# Reading a Minibinder Interface on KhpA

A lone tyrosine stands on the first helix of KhpA, an RNA-binding protein from the Terrabacteria group. That helix, its helical neighbours and the edge of a β-sheet formed the site for an 86-residue minibinder. All structures and binding effects here were computed, and experiments might show otherwise.

Target sequence: MEQLISYIVKSLVDNPEKVEITTENESEKVVIVRVVVDPSDLGKVIGKGGKIANSIRTIIKSASAKSGRRFIVKISE

Starting binder: MSLDEKIEELIDLIAEVAKKSSDGEPGGYHLSEDGNEIVIDANSPPGSPEETKKELRFIFKKMLKRYGDRVEEYIEFFKDIVKENQ

Co-folded model of the target and the binder:
């Protein structure tokens, strides 16, 4: 999951070297993936009207549908 | 198969597998309680199929521009993961 999210986010931002991704298990069934981006890149990961965030969500859902786990991506600067 | 055809095949697969039921909050993203984080919950209900594919095409066009020919490796990697979730 981290590597998939890494490829997507680094394609969207102007500062891919500043992208930091960590994963933590909040519970047996909930996984949090934290993505830190440069402040100037935050809007690029959201996209106009949230359309990029929607795409990221759809991709993550397709990659985790049978895992039995809920993935939550948290993006901050 | 051409790279463009591989990307379209992956987009169709992603959209198909992502249609599985969701049990989270609706919408694409929201802010955390303290307002400092953008939260994307993978269990939130998806949008329309047509909008979903448009958005996916935009993402993969960005990946193609960023990674060039290397994107083919990433497309196969994504496809393998998504197939495991069919």
């Amino acid at each position: 999951m981290e590597q998939l999210i890494s490829y997507i986010v680094k394609s969207l931002v102007d500062n891919p070297e500043k992208v930091e991704i960590t994963t933590e298990n909040e519970s047996e069934k909930v996984v949090i993936v934290r993505v830190v981006v440069d402040p100037s890149d935050l809007g690029k990961v959201i996209g106009k009207g949230g359309k990029i965030a929607n795409s990221i969500r759809t991709i993550i859902k397709s990659a985790s549908a049978k895992s039995g786990r809920r993935f939550i991506v948290k993006i901050s600067e | 198969m051409s790279l463009d055809e591989k990307i379209e095949e992956l987009i169709d697969l992603i959209a198909e597998v992502a249609k599985k039921s969701s049990d989270g909050e609706p919408g694409g993203y929201h802010l955390s309680e303290d307002g400092n984080e953008i939260v994307i919950d993978a269990n939130s209900p998806p949008g329309s199929p047509e909008e979903t594919k448009k958005e996916l095409r935009f993402i993969f066009k960005k990946m193609l521009k960023r990674y060039g020919d290397r994107v083919e490796e990433y497309i196969e990697f994504f496809k393998d993961i998504v197939k495991e979730n069919q």

Each variant was made from, and compared with, the best design so far, called the parent. Substitutions always refer to the binder.

## The binder's second helix

The first variant combined E55M and E84L. Binder E55, in the second helix, lay against target K51 and hydrogen-bonded through its backbone to target S55, while E84, in the binder's third helix, only grazed target K66. This variant was predicted to be a weaker binder than the parent. M55 still met target K51 but lost the hydrogen bond, and L84 stayed peripheral. Removing negative charge near lysines may have hurt, though neither substitution was tested alone.

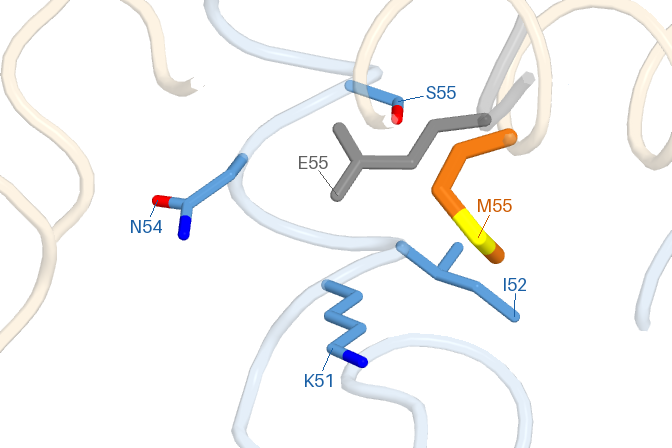
E55M beside target K51, I52, N54 and S55, with the old side chain gray, the new one orange and target residues blue. Throughout, dashed lines are the polar contacts of just the one model drawn; the text counts only contacts that most of the models share.

L64R changed a leucine of the same helix that had no lasting contact with the target. Per the model, it probably boosted affinity, and it was carried forward. The arginine made no lasting contact either. Elsewhere, binder R66 gained a hydrogen bond to the backbone of target V13, while binder S44 and T52 lost contacts. The effect was presumably indirect, and the contacts did not explain it.

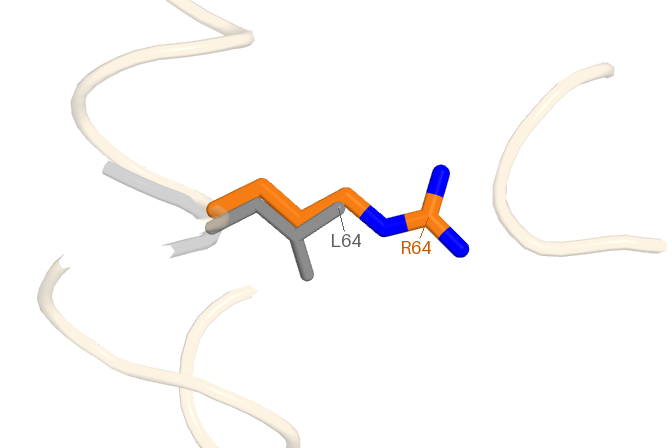
L64R, with no target residue close enough to be drawn.

## Around the target's long helix

I14V, G28A and E55H came together. In the binder's first helix, I14 rested on target T58, I59 and S62. The backbone of binder loop residue G28 bonded to target N54, and binder E55 engaged target K51, N54 and S55. The modelled association was much weaker than in the parent. V14 kept the same partners, but A28 and H55 lost their positions' hydrogen bonds, a plausible source of the damage.

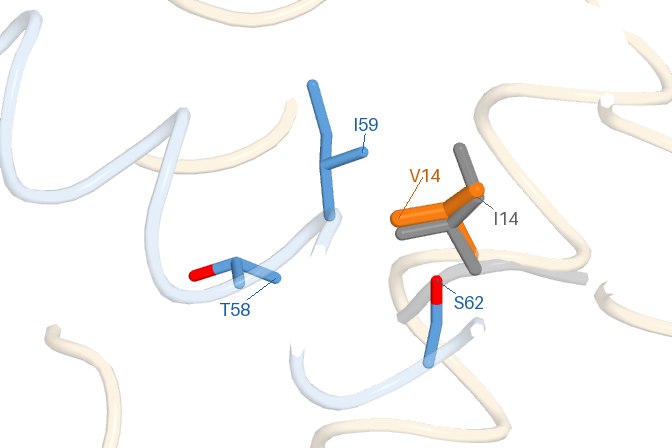
I14V beside target T58, I59 and S62.

F78Y added a hydroxyl to a ring in the binder's third helix that nestled among target L4, Y7 and I8. Under this substitution, predicted binding was worse. The tyrosine kept target L4 but left Y7 and I8, hydrogen-bonding instead to target S62 and the backbone of target I59. The new polar bonds apparently did not repay the lost hydrophobic packing.

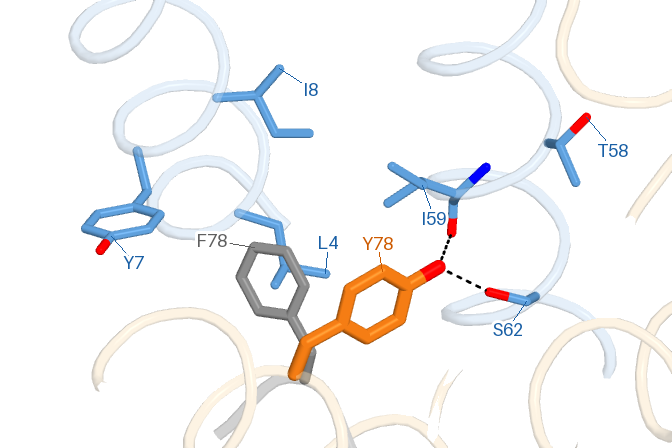
F78Y among target L4, Y7, I8, T58, I59 and S62.

The next variant carried V17K, G27V and N85E. Binder V17 touched target S62, and the backbone of binder G27 bonded to target R57. N85, ending the binder's third helix, hydrogen-bonded to the backbone of target A63, A65 and K66. With these substitutions, computed affinity fell sharply. K17 sat near the like charge of target K66, while V27 and E85 lost their hydrogen bonds. Each could have contributed; glutamate, unlike asparagine, has no side-chain donor for backbone carbonyls.

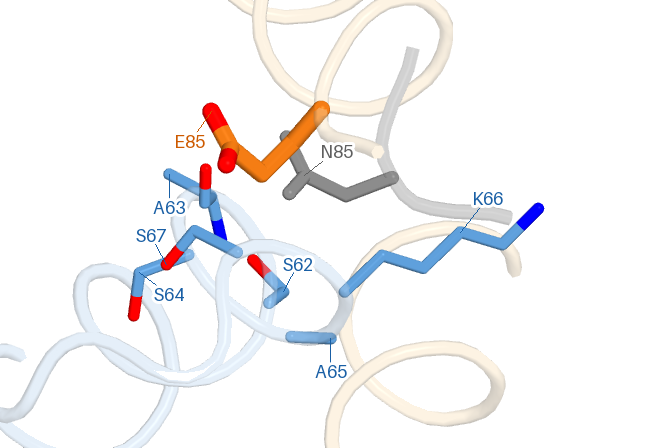
N85E beside target S62, A63, S64, A65, K66 and S67.

## The paired strands and their loops

Y29V, I40L and E55Q altered both binder strands and the second helix. Binder Y29 lay against target I46, G50 and A53; binder I40 met target A53, I56 and R57 while pairing backbones with V73; and binder E55 engaged target K51, N54 and S55. This variant was predicted to bind more strongly and became the parent. L40 kept its contacts and also reached the side chains of target V73 and I75. V29 settled against target A53 and N54, and Q55 retained only target K51. Better filling between the target's helix and sheet may have outweighed the lost hydrogen bonds, but the credit belonged to the set.

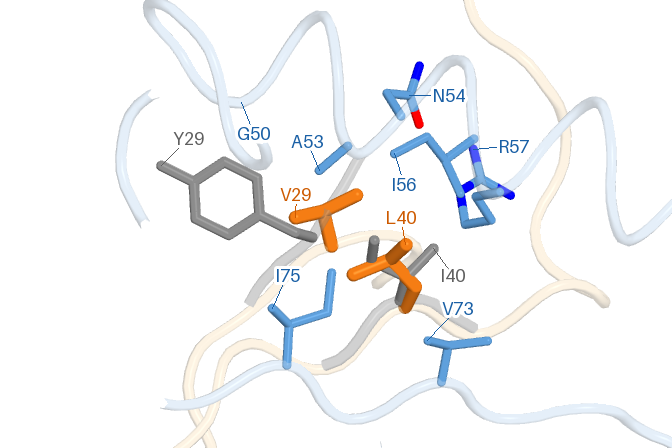
I40L and Y29V among target G50, A53, N54, I56, R57, V73 and I75.

N36K and S44A lay in the loops flanking the binder's second strand. N36 only brushed target I75 and S76, and the backbone of S44 bonded to target R57. According to the model, the pair probably raised affinity, and both were kept. K36 remained marginal, but the backbones of binder A42, N43 and A44 now all bonded to target K61. The loop may have fitted better around that lysine, although the two substitutions were not separated.

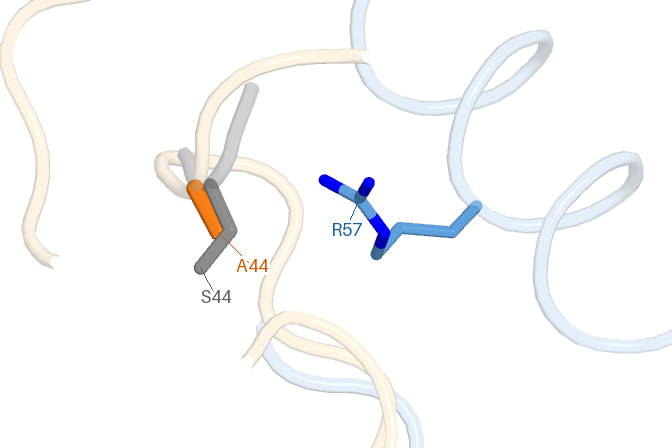
S44A beside target R57.

K36R, L40Y and D41L followed. Binder K36 skimmed target I75 and S76, binder L40 sat between the target's helix and sheet, and binder D41 formed a salt bridge with target R70 and a backbone hydrogen bond to target R57. In this variant, the predicted interaction was far weaker. R36 stayed peripheral, Y40 lost packing against target I56, V73 and I75, and L41 made no stable contact. An oversized ring and a missing salt bridge were both likely costs.

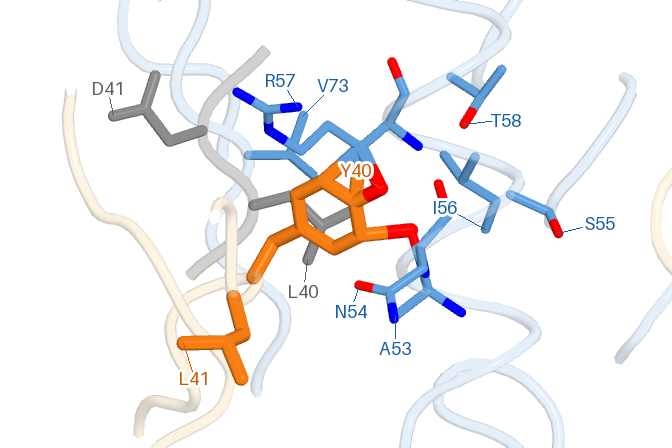
L40Y and D41L among target A53, N54, S55, I56, R57, T58 and V73.

S21A and I38V each trimmed a side chain. Binder loop residue S21 touched target A65 and bonded through its backbone to target K61. Binder I38, in the second strand, met target L42 and I46 and paired backbones with I75. Modelled binding was worse with these substitutions. A21 kept its contacts, whereas V38 no longer reached target L42, and the backbone of binder residues 42 to 44 let go of target K61. Either loss could have mattered.

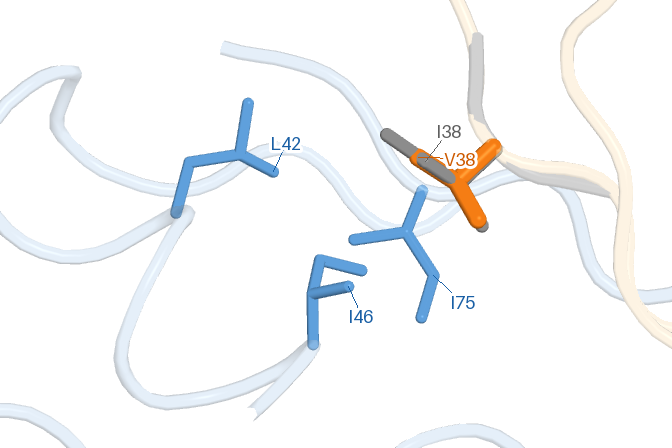
I38V beside target L42, I46 and I75.

## The helical face and its margins

I38V was then paired with I59L. Binder I38 contacted target L42 and I46, and binder I59, in the second helix, rested against target I52 and S55. When the binder carried both, its expected affinity dropped steeply. V38 again lost target L42. L59 left target I52 for I8 and L12, and the salt bridge between binder E51 and target K51 disappeared, suggesting a shifted helix.

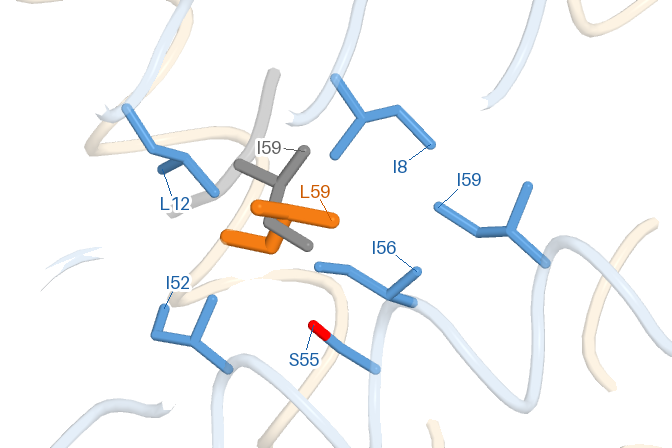
I59L, from the paired variant, among target I8, L12, I52, S55, I56 and I59.

I59L was also made alone, replacing the same neighbour of target I52 and S55. This variant was predicted to be a far weaker binder than the parent. Leucine made the same exchange of partners, and the same salt bridge broke, so this substitution sufficed for a large loss. The two side chains are equal in size, which suggested that isoleucine's branch near the backbone gave the better fit.

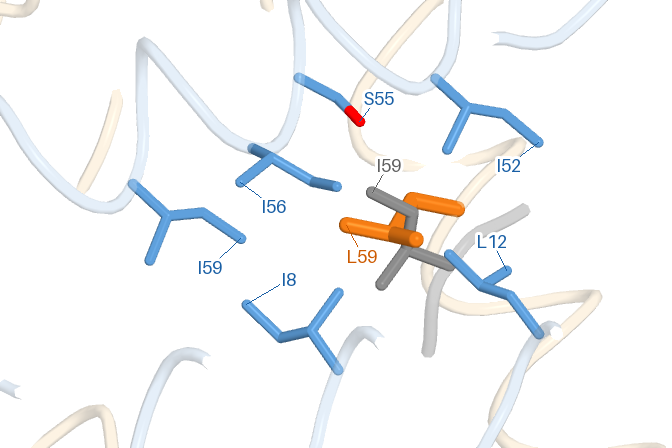
I59L alone among target I8, L12, I52, S55, I56 and I59.

E37Y and N85W put aromatic rings at two polar positions. Binder loop residue E37 formed a salt bridge with target R34 and touched K74, while binder N85 bonded to the backbone where the target's long helix ended. Per the model, the pair probably lowered affinity greatly. Y37 touched target K74 and S76 without the salt bridge. W85 spread over target residues 63 to 67 but hydrogen-bonded only to A63. Broader contact seemed a poor replacement for matched polar groups.

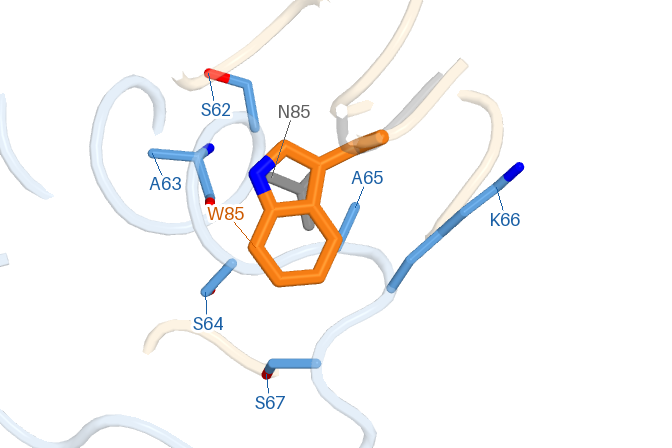
N85W beside target S62, A63, S64, A65, K66 and S67.

M63R came with Q86G. Binder M63, in the second helix, lay against target Y7, I8 and S11, and the backbone of the binder's terminal Q86 bonded to target K66. The computed association was much weaker than the parent's. The binder could not be placed reliably, so no new contacts could be read. Forcing a charge into a largely hydrophobic patch was one possible cause.

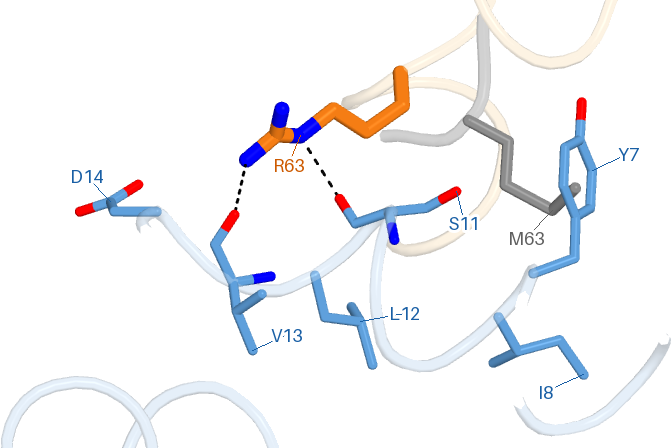
M63R with target Y7, I8, S11, L12, V13 and D14.

I14Y and S21M enlarged binder I14, which met target T58, I59 and S62, and binder S21, which met target K61 and A65. Under these substitutions, predicted binding was far worse. Y14 lost target T58 but gained a backbone hydrogen bond to S62. M21 added packing against target K61, which binder A18 no longer touched. The extra bulk may have displaced the binder's first helix.

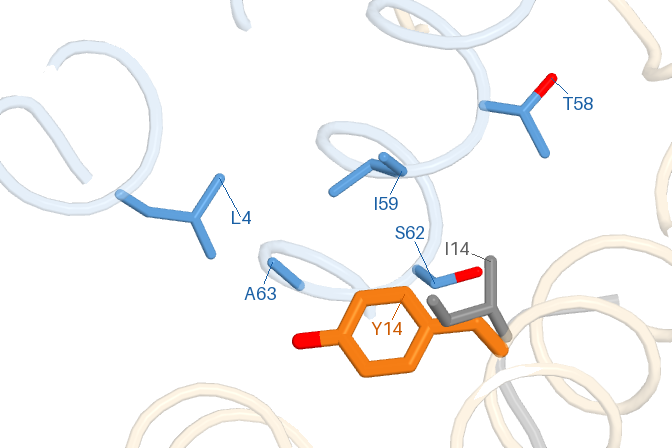
I14Y among target L4, T58, I59, S62 and A63.

I38V, A44V and F78Q spanned the interface. Binder I38 touched target L42 and I46, the backbone of binder A44 bonded to target R57 and K61, and binder F78 sat among target L4, Y7 and I8. With all three, modelled affinity fell a long way. V38 lost target L42, V44 leaned on target R57 without its hydrogen bonds, and Q78 kept only target L4. The penalty may have been shared among these sites.

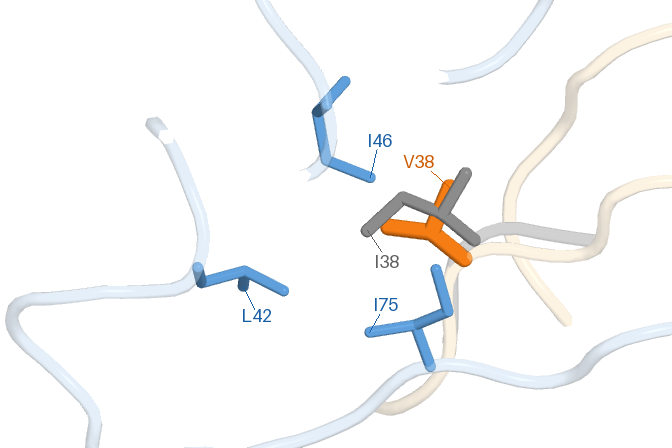
I38V, from the triple variant, beside target L42, I46 and I75.

R66L replaced an arginine in the binder's second helix that touched target S11 and hydrogen-bonded to the backbone of target K10 and V13. The variant was a weaker binder than the parent in the prediction. Leucine lay against target K10 and S11 but made no hydrogen bonds. The end of this target helix probably favored a donor for its exposed carbonyls.

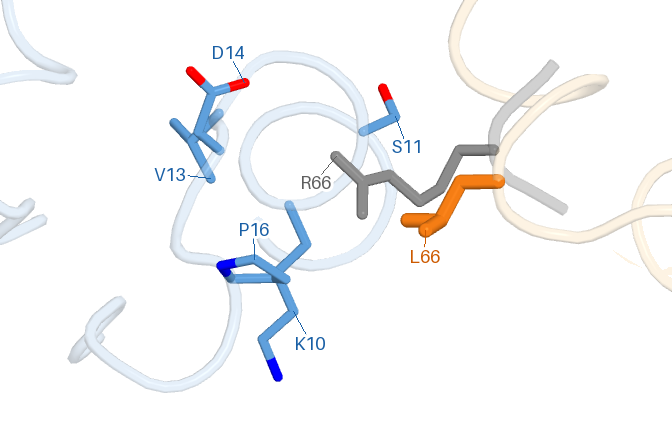
R66L beside target K10, S11, V13, D14 and P16.

S22E, Q55E and M63V were made together. Binder loop residue S22 grazed target K61, binder Q55 touched target K51, and binder M63 covered target Y7, I8 and S11. The model indicated that the set probably reduced affinity. E22 had no lasting contact, E55 gained a hydrogen bond to target S55, and V63 reached only target S11. Valine's shorter reach was a plausible cause, though not an isolated one.

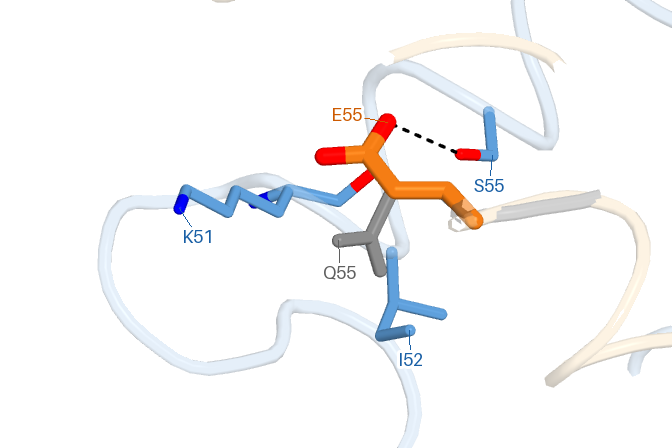
Q55E beside target K51, I52 and S55.

A18L enlarged an alanine in the binder's first helix that sat against target K61. In this variant, the predicted interaction was far weaker than in the parent. Leucine touched target K61 and S62, but binder I14 lost target T58 and I59, and binder V17 lost target S62. The larger side chain likely wedged the helices apart.

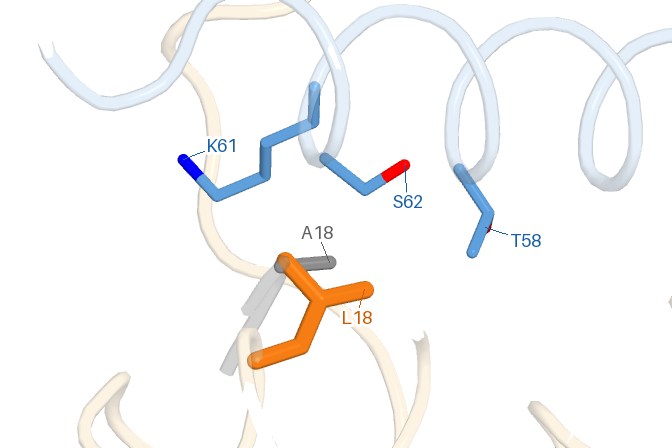
A18L beside target T58, K61 and S62.

## The interface as a whole

The best design carried Y29V, N36K, I40L, S44A, E55Q and L64R. It was predicted to bind far better than the starting binder, with a confidently modelled interface.

Final binder: MSLDEKIEELIDLIAEVAKKSSDGEPGGVHLSEDGKEIVLDANAPPGSPEETKKQLRFIFKKMRKRYGDRVEEYIEFFKDIVKENQ

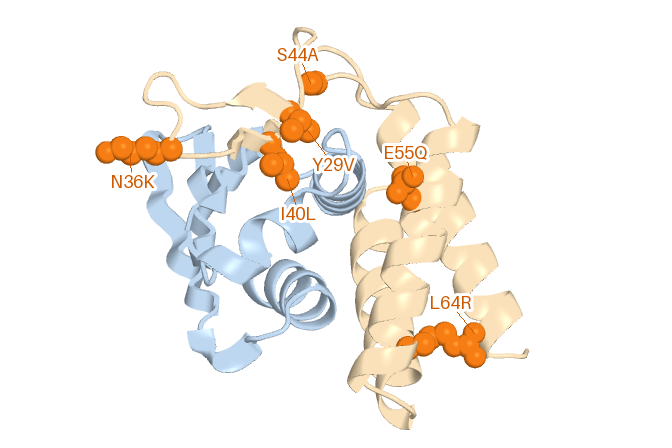
The whole final complex, with the target pale blue, the binder pale orange and side chains that differ from the start as orange spheres.

On KhpA's helices, the predictions favored closely fitted hydrophobic side chains. Single substitutions supported binder phenylalanine at 78 against target L4, Y7 and I8, isoleucine at 59 against target I52 and S55, and a small alanine at 18 against target K61. Grouped substitutions suggested, less firmly, keeping binder I14 and M63.

Along the sheet, the favored binder paired backbones with the target, filled the adjoining space with I38 and L40, and offered the backbone of its A44 loop to target R57 and K61. At the margins, the predictions favored hydrogen-bond donors facing the target's helix ends, most clearly binder R66 and probably N85, and appeared to favor acidic binder E37 and D41 opposite target R34 and R70. They argued against adding bulk where helices already met, putting polar groups into the patch around target Y7, and trading matched hydrogen bonds or salt bridges for hydrophobic surface.